# Substitutions in an antibody Fv modelled against 10 kDa chaperonin

The target is 10 kDa chaperonin: MKLEALFNAIIVKPIEAEEQQHGNIIVPDMGNDKNQTGEVISVGPGQSTITGEFIKTISKVGDVVVLPTQGFTKLPYEGEEYWVGPENQVLAKINK

The starting Fv, numbered sequentially along each chain, is: VH: QVQLQESGPGLVKPSQTLSLTCSFSGFSLTSRTYKPGWIRQPSGKGLEWLAYINYSGSTTYNPSLKSRLTISKDTSKNQVSLKITSVTAADTAVYFCARQAVLRIDYWGQGTLVTVSS VL: DIQMTQSTSSLSASVGDRVTITCRASQRIDNVLAWYQQKPGKAVKLLIYYADNLESGVPSRFSGSGSGTDYTLTISSLQQEDFATYFCQQNFWGEPTFGQGTKLEIK

Here is the predicted structure of the unmutated complex.
């Protein structure tokens, strides 16, 4: 893949949000706008602050993250869909 | 649990069309995350990628074989098919279906041997 | 296209040995490299992706390293079930290519 994240951006490939089940209880969808989970496939190097301090990104390729309902750009590229946005708008990382 | 199962003819005569089907369980072909595809391995040789198809039906083919390959899907049956036209002995191989994510192929079928012989 | 080269086609080792298998790409692949294990009559098994990410359920004796064009799979203490063929695969440009494989044989 030739997409490359710049500055503090990350590129995320959406992961299908399967129906969540905890025992015999299905977690309901609370609305039409679901937060998206995805796998980070590209991470920018970071960005400088107005005062010149460089703030390195902390995301890693392979991280599974929860994205906000807004703030990321849906990017069609070579017949696939990616989400691109700044790492500081990521809501959560799902640890294995 | 994700499972992939290939189905093929076993034996195909030269110049005929080779047809393969992969049945998937444990994930849907509507998935935007994963794209099914086909990889083959001739006896004692390396692996050769053939084709992928994604959720929207967009296809990608190995350029050296593109004129002879057709990949298609049936989302309602959760099946993906591959056709190879005008086969020769060089098409004798074990054929694997596979599930591609961006960073890796996370699931492979067990493979099905196809022999091209008179 | 990106060619993947595994310079060693066969490697002999004993149970308990530390084994390394190398893979070289013909051009930069930015760590978009996976390692697979192949045994006769069994489905191919993913071990490592993105050069050093261990796939869930894979024993921790497997590890990956490398960057740029040079990548390594390491088995820290070889077990009987690890005798198999190992191959690398790149997917940097969306047309995957595979190394020729390295067969790990019992000494």
């Amino acid at each position: 893949m030739k997409l490359e994240a710049l500055f503090n951006a990350i590129i995320v490939k959406p992961i299908e949000a399967e129906e969540q089940q905890h025992g015999n209880i299905i977690v309901p969808d609370m609305g039409n706008d679901k937060n998206q989970t995805g796998e980070v496939i590209s991470v920018g190097p970071g960005q400088s602050t107005i005062t010149g301090e460089f703030i390195k990104t902390i995301s890693k390729v392979g991280d599974v993250v929860v994205l906000p309902t807004q703030g990321f750009t849906k990017l069609p590229y070579e017949g696939e869909e990616y989400w691109v946005g700044p790492e500081n708008q990521v809501l959560a990382k799902i640890n294995k | 649990q994700v499972q992939l199962q290939e189905s093929g003819p076993g034996l195909v005569k030269p110049s005929q069309t080779l047809s393969l089907t992969c049945s998937f369980s444990g994930f849907s072909l509507t998935s935007r995350t994963y794209k099914p595809g086909w990889i083959r391995q001739p006896s004692g040789k390396g692996l050769e990628w053939l084709a992928y198809i994604n959720y929207s039906g967009s296809t990608t083919y190995n350029p050296s074989l593109k004129s002879r390959l057709t990949i298609s899907k049936d989302t309602s049956k959760n099946q993906v098919s591959l056709k190879i036209t005008s086969v020769t002995a060089a098409d004798t191989a074990v054929y694997f279906c596979a599930r591609q994510a961006v960073l890796r192929i996370d699931y492979w079928g067990q493979g099905t041997l196809v022999t091209v012989s008179s | 296209d990106i060619q993947m080269t595994q310079s060693t086609s066969s490697l002999s080792a004993s149970v308990g040995d530390r084994v390394t298998i190398t893979c070289r790409a013909s051009q930069r692949i930015d760590n978009v490299l996976a390692w697979y294990q192949q045994k006769p009559g069994k489905a191919v098994k993913l071990l490592i992706y993105y050069a050093d990410n261990l796939e869930s359920g894979v024993p921790s004796r497997f590890s990956g390293s490398g960057s740029g064009t040079d990548y390594t799979l390491t088995i820290s203490s070889l077990q009987q079930e690890d005798f198999a063929t190992y191959f690398c695969q790149q997917n940097f440009w969306g047309e995957p290519t595979f190394g020729q494989g390295t067969k790990l044989e019992i000494k």

All structures and outcomes described here are computational predictions, with no laboratory measurement behind them.

## The VH loops and CDR-L3

The first variant has phenylalanine in place of VH Lys35 and lysine in place of VH Tyr55, and predicted affinity decreases sharply. Both original residues graze the target, the lysine at Glu80 and the tyrosine along Gly79 to Glu81. The variant cannot be placed reliably on the target, so the cause remains unclear.

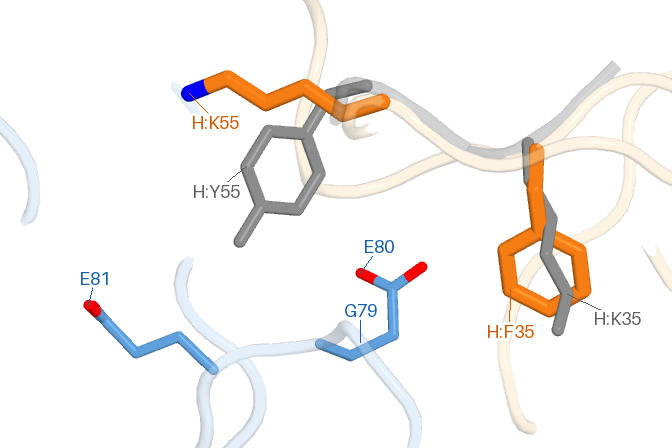
Phenylalanine in place of VH Lys35 and lysine in place of VH Tyr55 near target Gly79 to Glu81, with old side chains gray, new ones orange and target residues blue. Only one of the repeated predictions is pictured each time, with dashes for its possible hydrogen bonds; a bond that most other predictions lack is treated as absent in the text.

With lysine in place of VH Arg104 and tyrosine in place of VL Gly94, the design is a far poorer predicted binder than the start. The arginine forms a salt bridge with target Glu39, while the glycine has no stable contact. Lysine may reach the carboxylate less well, or tyrosine may strain the loop, but no dependable model emerges to test either idea.

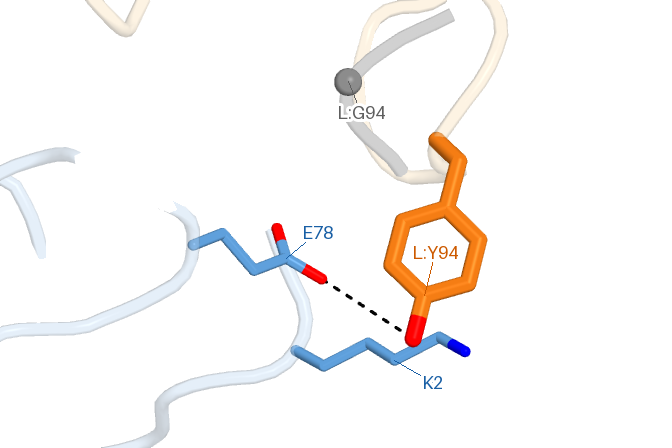
Tyrosine in place of VL Gly94, with target Lys2 and Glu78.

Arginine in place of VH Ser31, paired with leucine in place of VH Thr33, is predicted to be neutral. A faint contact with target Glu16 gives way to a salt bridge with Glu18, while leucine trades threonine's hydrogen bonds to the backbone of target Pro14 and Glu16 for packing against Lys13 and Ile15. Gains and losses may cancel, and the starting design remains the running best.

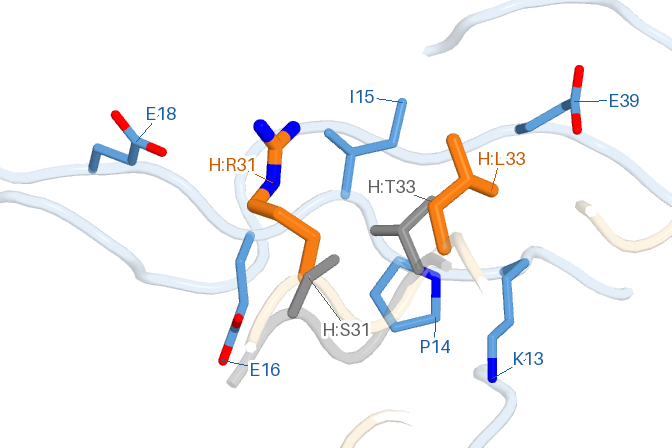
Arginine in place of VH Ser31 and leucine in place of VH Thr33, with target Lys13 to Glu16 and Glu18.

With alanine in place of VH Ser58 and tyrosine in place of VL Phe92, the modelled interface improves. Neither residue at VH position 58 engages the target steadily. The phenylalanine makes a main-chain hydrogen bond with target Met1, whereas tyrosine both bonds to that backbone and packs against the residue. The extra packing may explain the gain, although neither substitution is tested alone. Both are carried forward in the new running best.

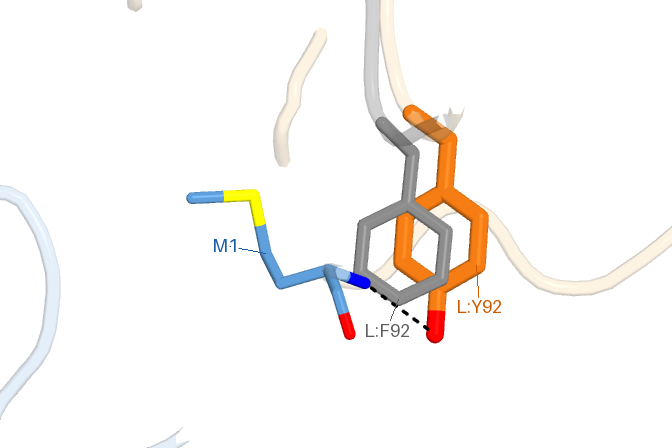
Tyrosine in place of VL Phe92, with target Met1.

## Around target Glu39 and the Lys13 to Glu16 segment

Glutamine in place of VH Tyr55, with asparagine in place of VH Arg104, is predicted to be strongly deleterious. Light contacts with target Gly79 and Glu80 disappear, as does the salt bridge to Glu39. Short, uncharged asparagine is probably a poor partner for that acidic residue.

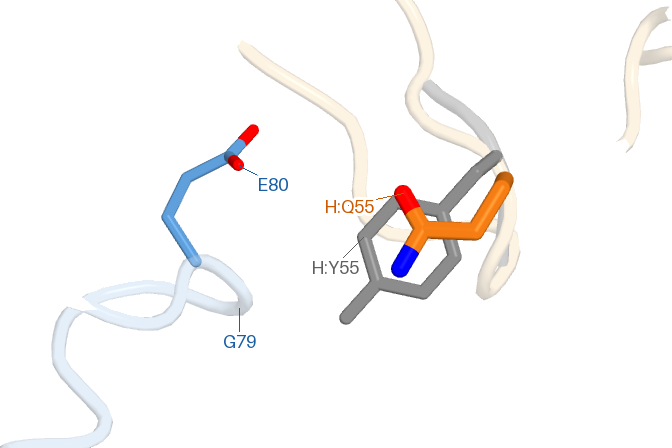
Glutamine in place of VH Tyr55, with target Gly79 and Glu80.

A variant with tyrosine in place of VH Thr33 and methionine in place of VL Tyr50 greatly underperforms in silico. The new tyrosine keeps the contact with target Ile15 and bonds to Glu39, but gives up threonine's bonds to the target backbone. Methionine preserves packing against target Val61 and adds Gly62. The Fv shifts, moving VH Leu103 from target Val61 to Ile41, perhaps because a bulky ring fits poorly where threonine sits.

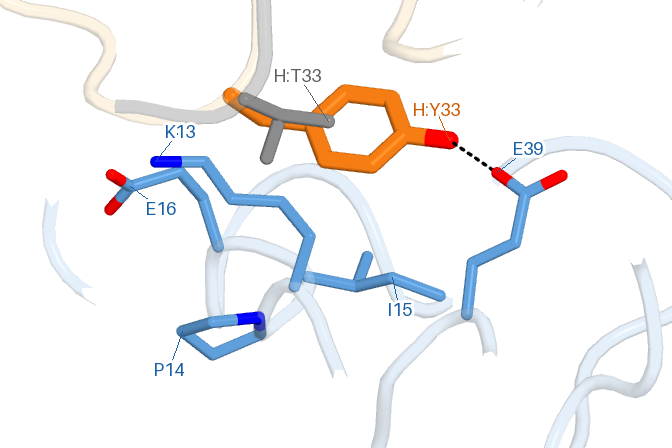
Tyrosine in place of VH Thr33, with target Lys13 to Glu16 and Glu39.

With aspartate in place of VH Thr33 and threonine in place of VH Ser56, predicted affinity decreases steeply. Aspartate retains the bond to target Glu16 but loses Pro14 and Ile15, and VH position 56 no longer brushes target Gly79. As the Fv moves, CDR-H3 loses packing against target Ile41 and Val61. A carboxylate may be unwelcome beside this glutamate-rich stretch of the target.

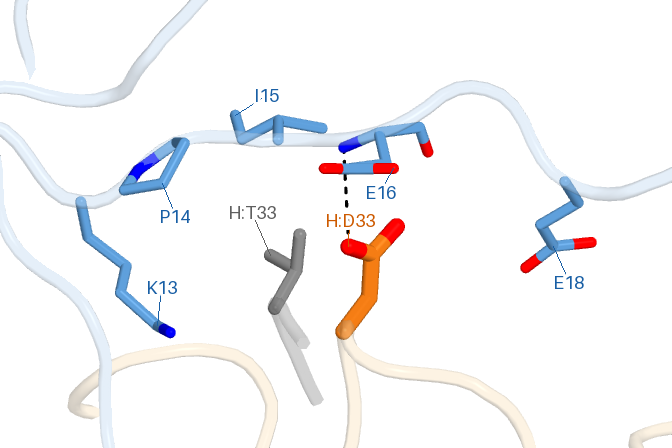
Aspartate in place of VH Thr33, with target Lys13 to Glu16 and Glu18.

## The VL side of the interface

Glycine in place of VL Asn53 and leucine in place of VL Tyr92 give a poorer predicted binder. Glycine removes a hydrogen bond to the backbone of target Val61, and leucine lies against target Lys2 instead of holding Met1. Either loss could matter. The Fv also repositions, and CDR-H1 loses its bonds to target Lys13 and Pro14.

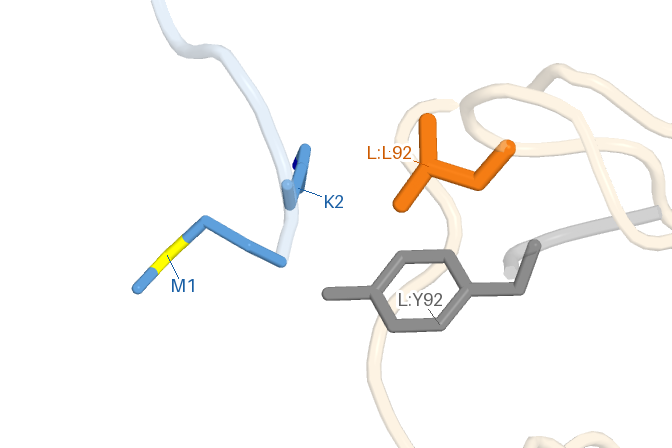
Leucine in place of VL Tyr92, with target Met1 and Lys2.

Threonine in place of VH Ser31 and leucine in place of VL Tyr49 leave predicted affinity essentially unchanged, and neither is kept. Threonine packs more fully than serine against target Glu16, while leucine drops the framework tyrosine's marginal contacts with target Glu39, Gly62 and Lys96. The same CDR-H1 bonds break as the Fv shifts, so they may be dispensable or offset by new contacts, such as a salt bridge from VL Arg28 to target Glu4.

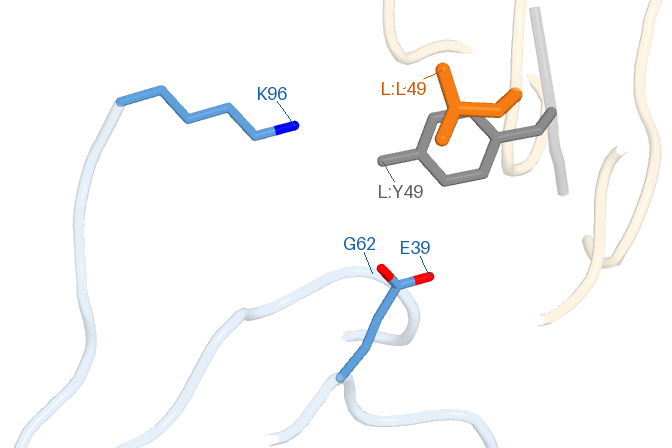
Leucine in place of VL Tyr49, with target Glu39, Gly62 and Lys96.

## Acidic sites and the target's N-terminus

With phenylalanine in place of VH Thr30 and asparagine in place of VH Arg104, the modelled interface deteriorates. Neither new residue holds the target, so a glancing contact with its Glu16 and the salt bridge to its Glu39 are lost. VL Tyr50 bonds to target Glu39 in the shifted complex, but this neutral partner may not make up for the arginine.

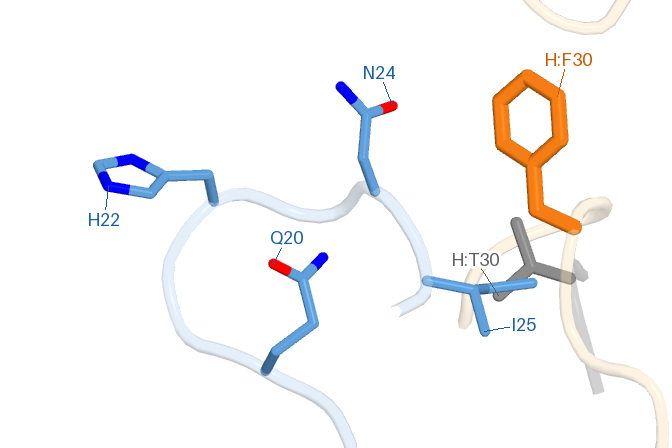
Phenylalanine in place of VH Thr30, with target Gln20, His22, Asn24 and Ile25.

Threonine in place of VH Asn54, together with aspartate in place of VL Tyr92, is predicted to be deleterious. Threonine keeps the bond to the backbone of target Gly79 but only packs against Glu80, to which asparagine hydrogen-bonds. Aspartate exchanges target Met1 for Lys2, and the Fv shifts. The lost hydrogen bonds at either site could be responsible.

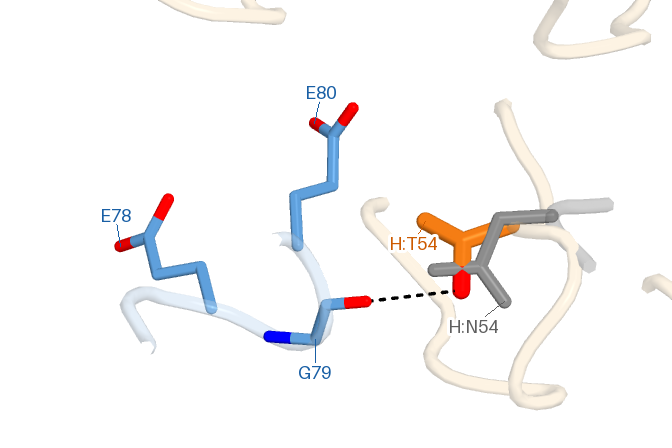
Threonine in place of VH Asn54, with target Glu78 to Glu80.

The variant carrying tyrosine in place of VH Arg32 and glutamate in place of VL Trp93 underperforms in silico. Tyrosine preserves the main-chain bonds to target Lys13 and Glu16 and adds packing against Pro14 and Glu16. Glutamate, despite its complementary charge, scarcely reaches target Lys2, against which the broad indole ring rests in the running best. VL Tyr92 also loses its bond to target Met1.

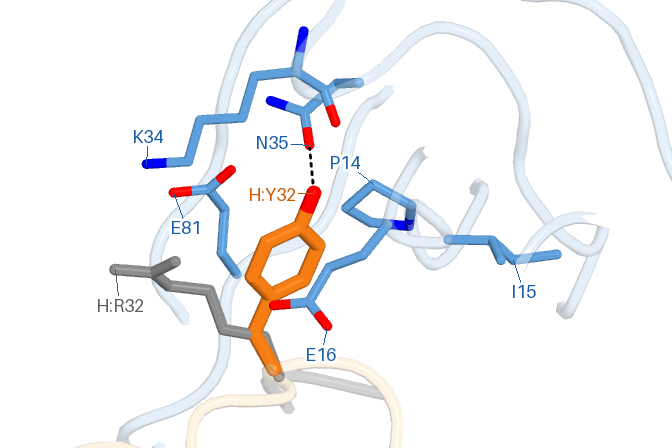
Tyrosine in place of VH Arg32, with target Pro14 to Glu16, Lys34, Asn35 and Glu81.

When tyrosine in place of VH Arg32 is instead combined with methionine in place of VH Ser28, the change is predicted to be neutral and is not retained. Methionine reaches target Gln21 from a previously unengaged position, and tyrosine again keeps the main-chain bonds while lying along target Pro14 to Glu16. This suggests that removing VL Trp93 causes the preceding decline, although methionine could be masking a cost here.

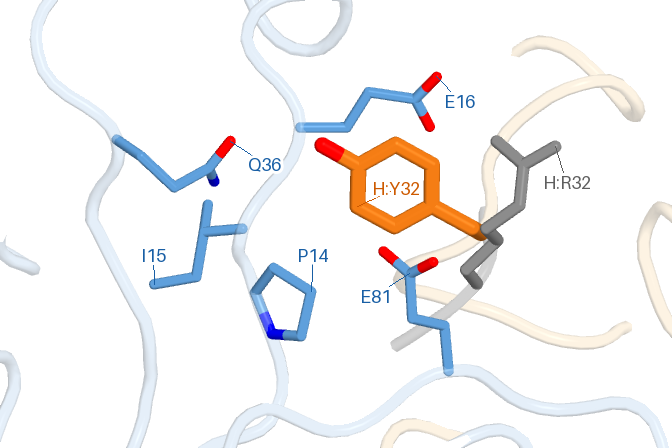
Tyrosine in place of VH Arg32, with target Pro14 to Glu16, Gln36 and Glu81.

Lysine in place of VH Asn54 and leucine in place of VL Tyr92 yield a much poorer predicted binder. The original residues hydrogen-bond to target Gly79 and Glu80 and to target Met1, respectively. Lysine might seem suited to the acidic loop yet be too long for the site, but the modelled complex is too uncertain to tell.

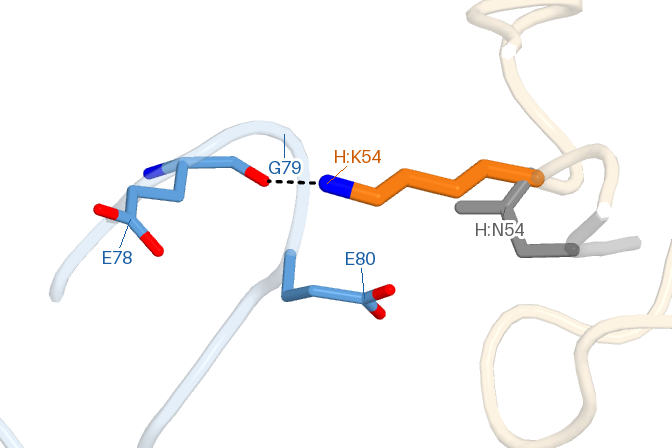
Lysine in place of VH Asn54, with target Glu78 to Glu80.

## CDR-H1 and CDR-H3

With asparagine in place of VH Ser31 and phenylalanine in place of VH Ala101, predicted affinity increases, and both substitutions are kept. Asparagine packs against target Glu16, which serine only skims, and phenylalanine reaches target Ile15, where alanine makes no stable contact. Covering this hydrophobic side chain plausibly helps, though the two effects cannot be separated. The Fv also shifts much as in the neutral variant containing VL Leu49, so that movement alone is unlikely to explain the gain.

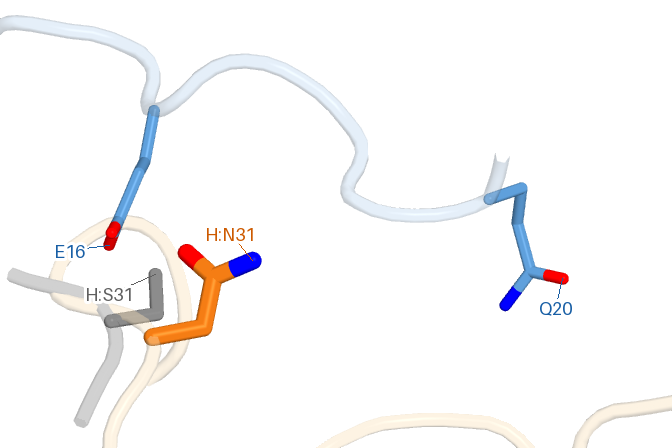
Asparagine in place of VH Ser31, with target Glu16 and Gln20.

## The interface as a whole

The overall best design carries VH Asn31, VH Ala58, VH Phe101 and VL Tyr92. It is a far better predicted binder than the start, with an interface modelled at moderate confidence.

Its sequence is: VH: QVQLQESGPGLVKPSQTLSLTCSFSGFSLTNRTYKPGWIRQPSGKGLEWLAYINYSGATTYNPSLKSRLTISKDTSKNQVSLKITSVTAADTAVYFCARQFVLRIDYWGQGTLVTVSS VL: DIQMTQSTSSLSASVGDRVTITCRASQRIDNVLAWYQQKPGKAVKLLIYYADNLESGVPSRFSGSGSGTDYTLTISSLQQEDFATYFCQQNYWGEPTFGQGTKLEIK

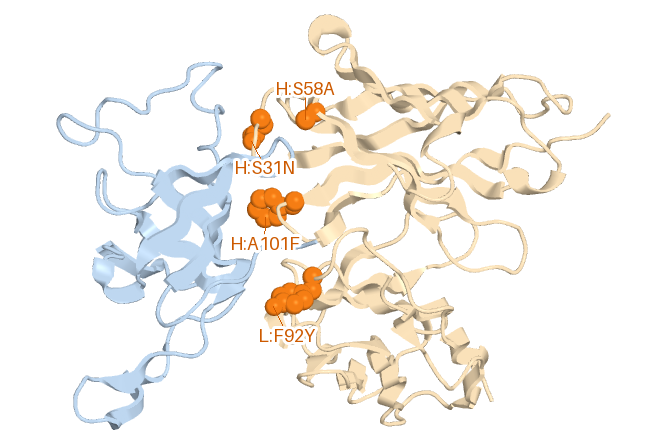
The final complex, with the target pale blue, the binder pale orange and side chains that differ from the start as orange spheres.

The predictions favor specific polar partners for the target's glutamates. VH Arg104 forms a salt bridge with target Glu39, and VL Tyr50 bonds to the same residue while covering target Val61 and Gly62. The amide of VH Asn54 engages target Gly79 and Glu80, with VH Lys35 supplying a countercharge.

Along target Ile15 and Glu16, they favor small, hydrogen-bonding VH Thr33 and the pairing of VH Asn31 with aromatic VH Phe101. Nearby, hydrophobic VH Val102 meets target Lys13 and Glu39, and VH Leu103 meets target Ile41. At the target's N-terminus, they favor the aromatic residues VL Tyr92 and VL Trp93, the tyrosine ending up against target Lys2 and bonded to Glu4.

VH positions 31 and 32 appear tolerant, although added contacts there do not guarantee a predicted gain. Because every substitution is tested in a pair, the cautions are inferences: the predictions disfavor replacing VH Arg104 or VH Asn54, putting an aromatic or acidic residue at VH position 33, and removing the rings at VL positions 92 and 93.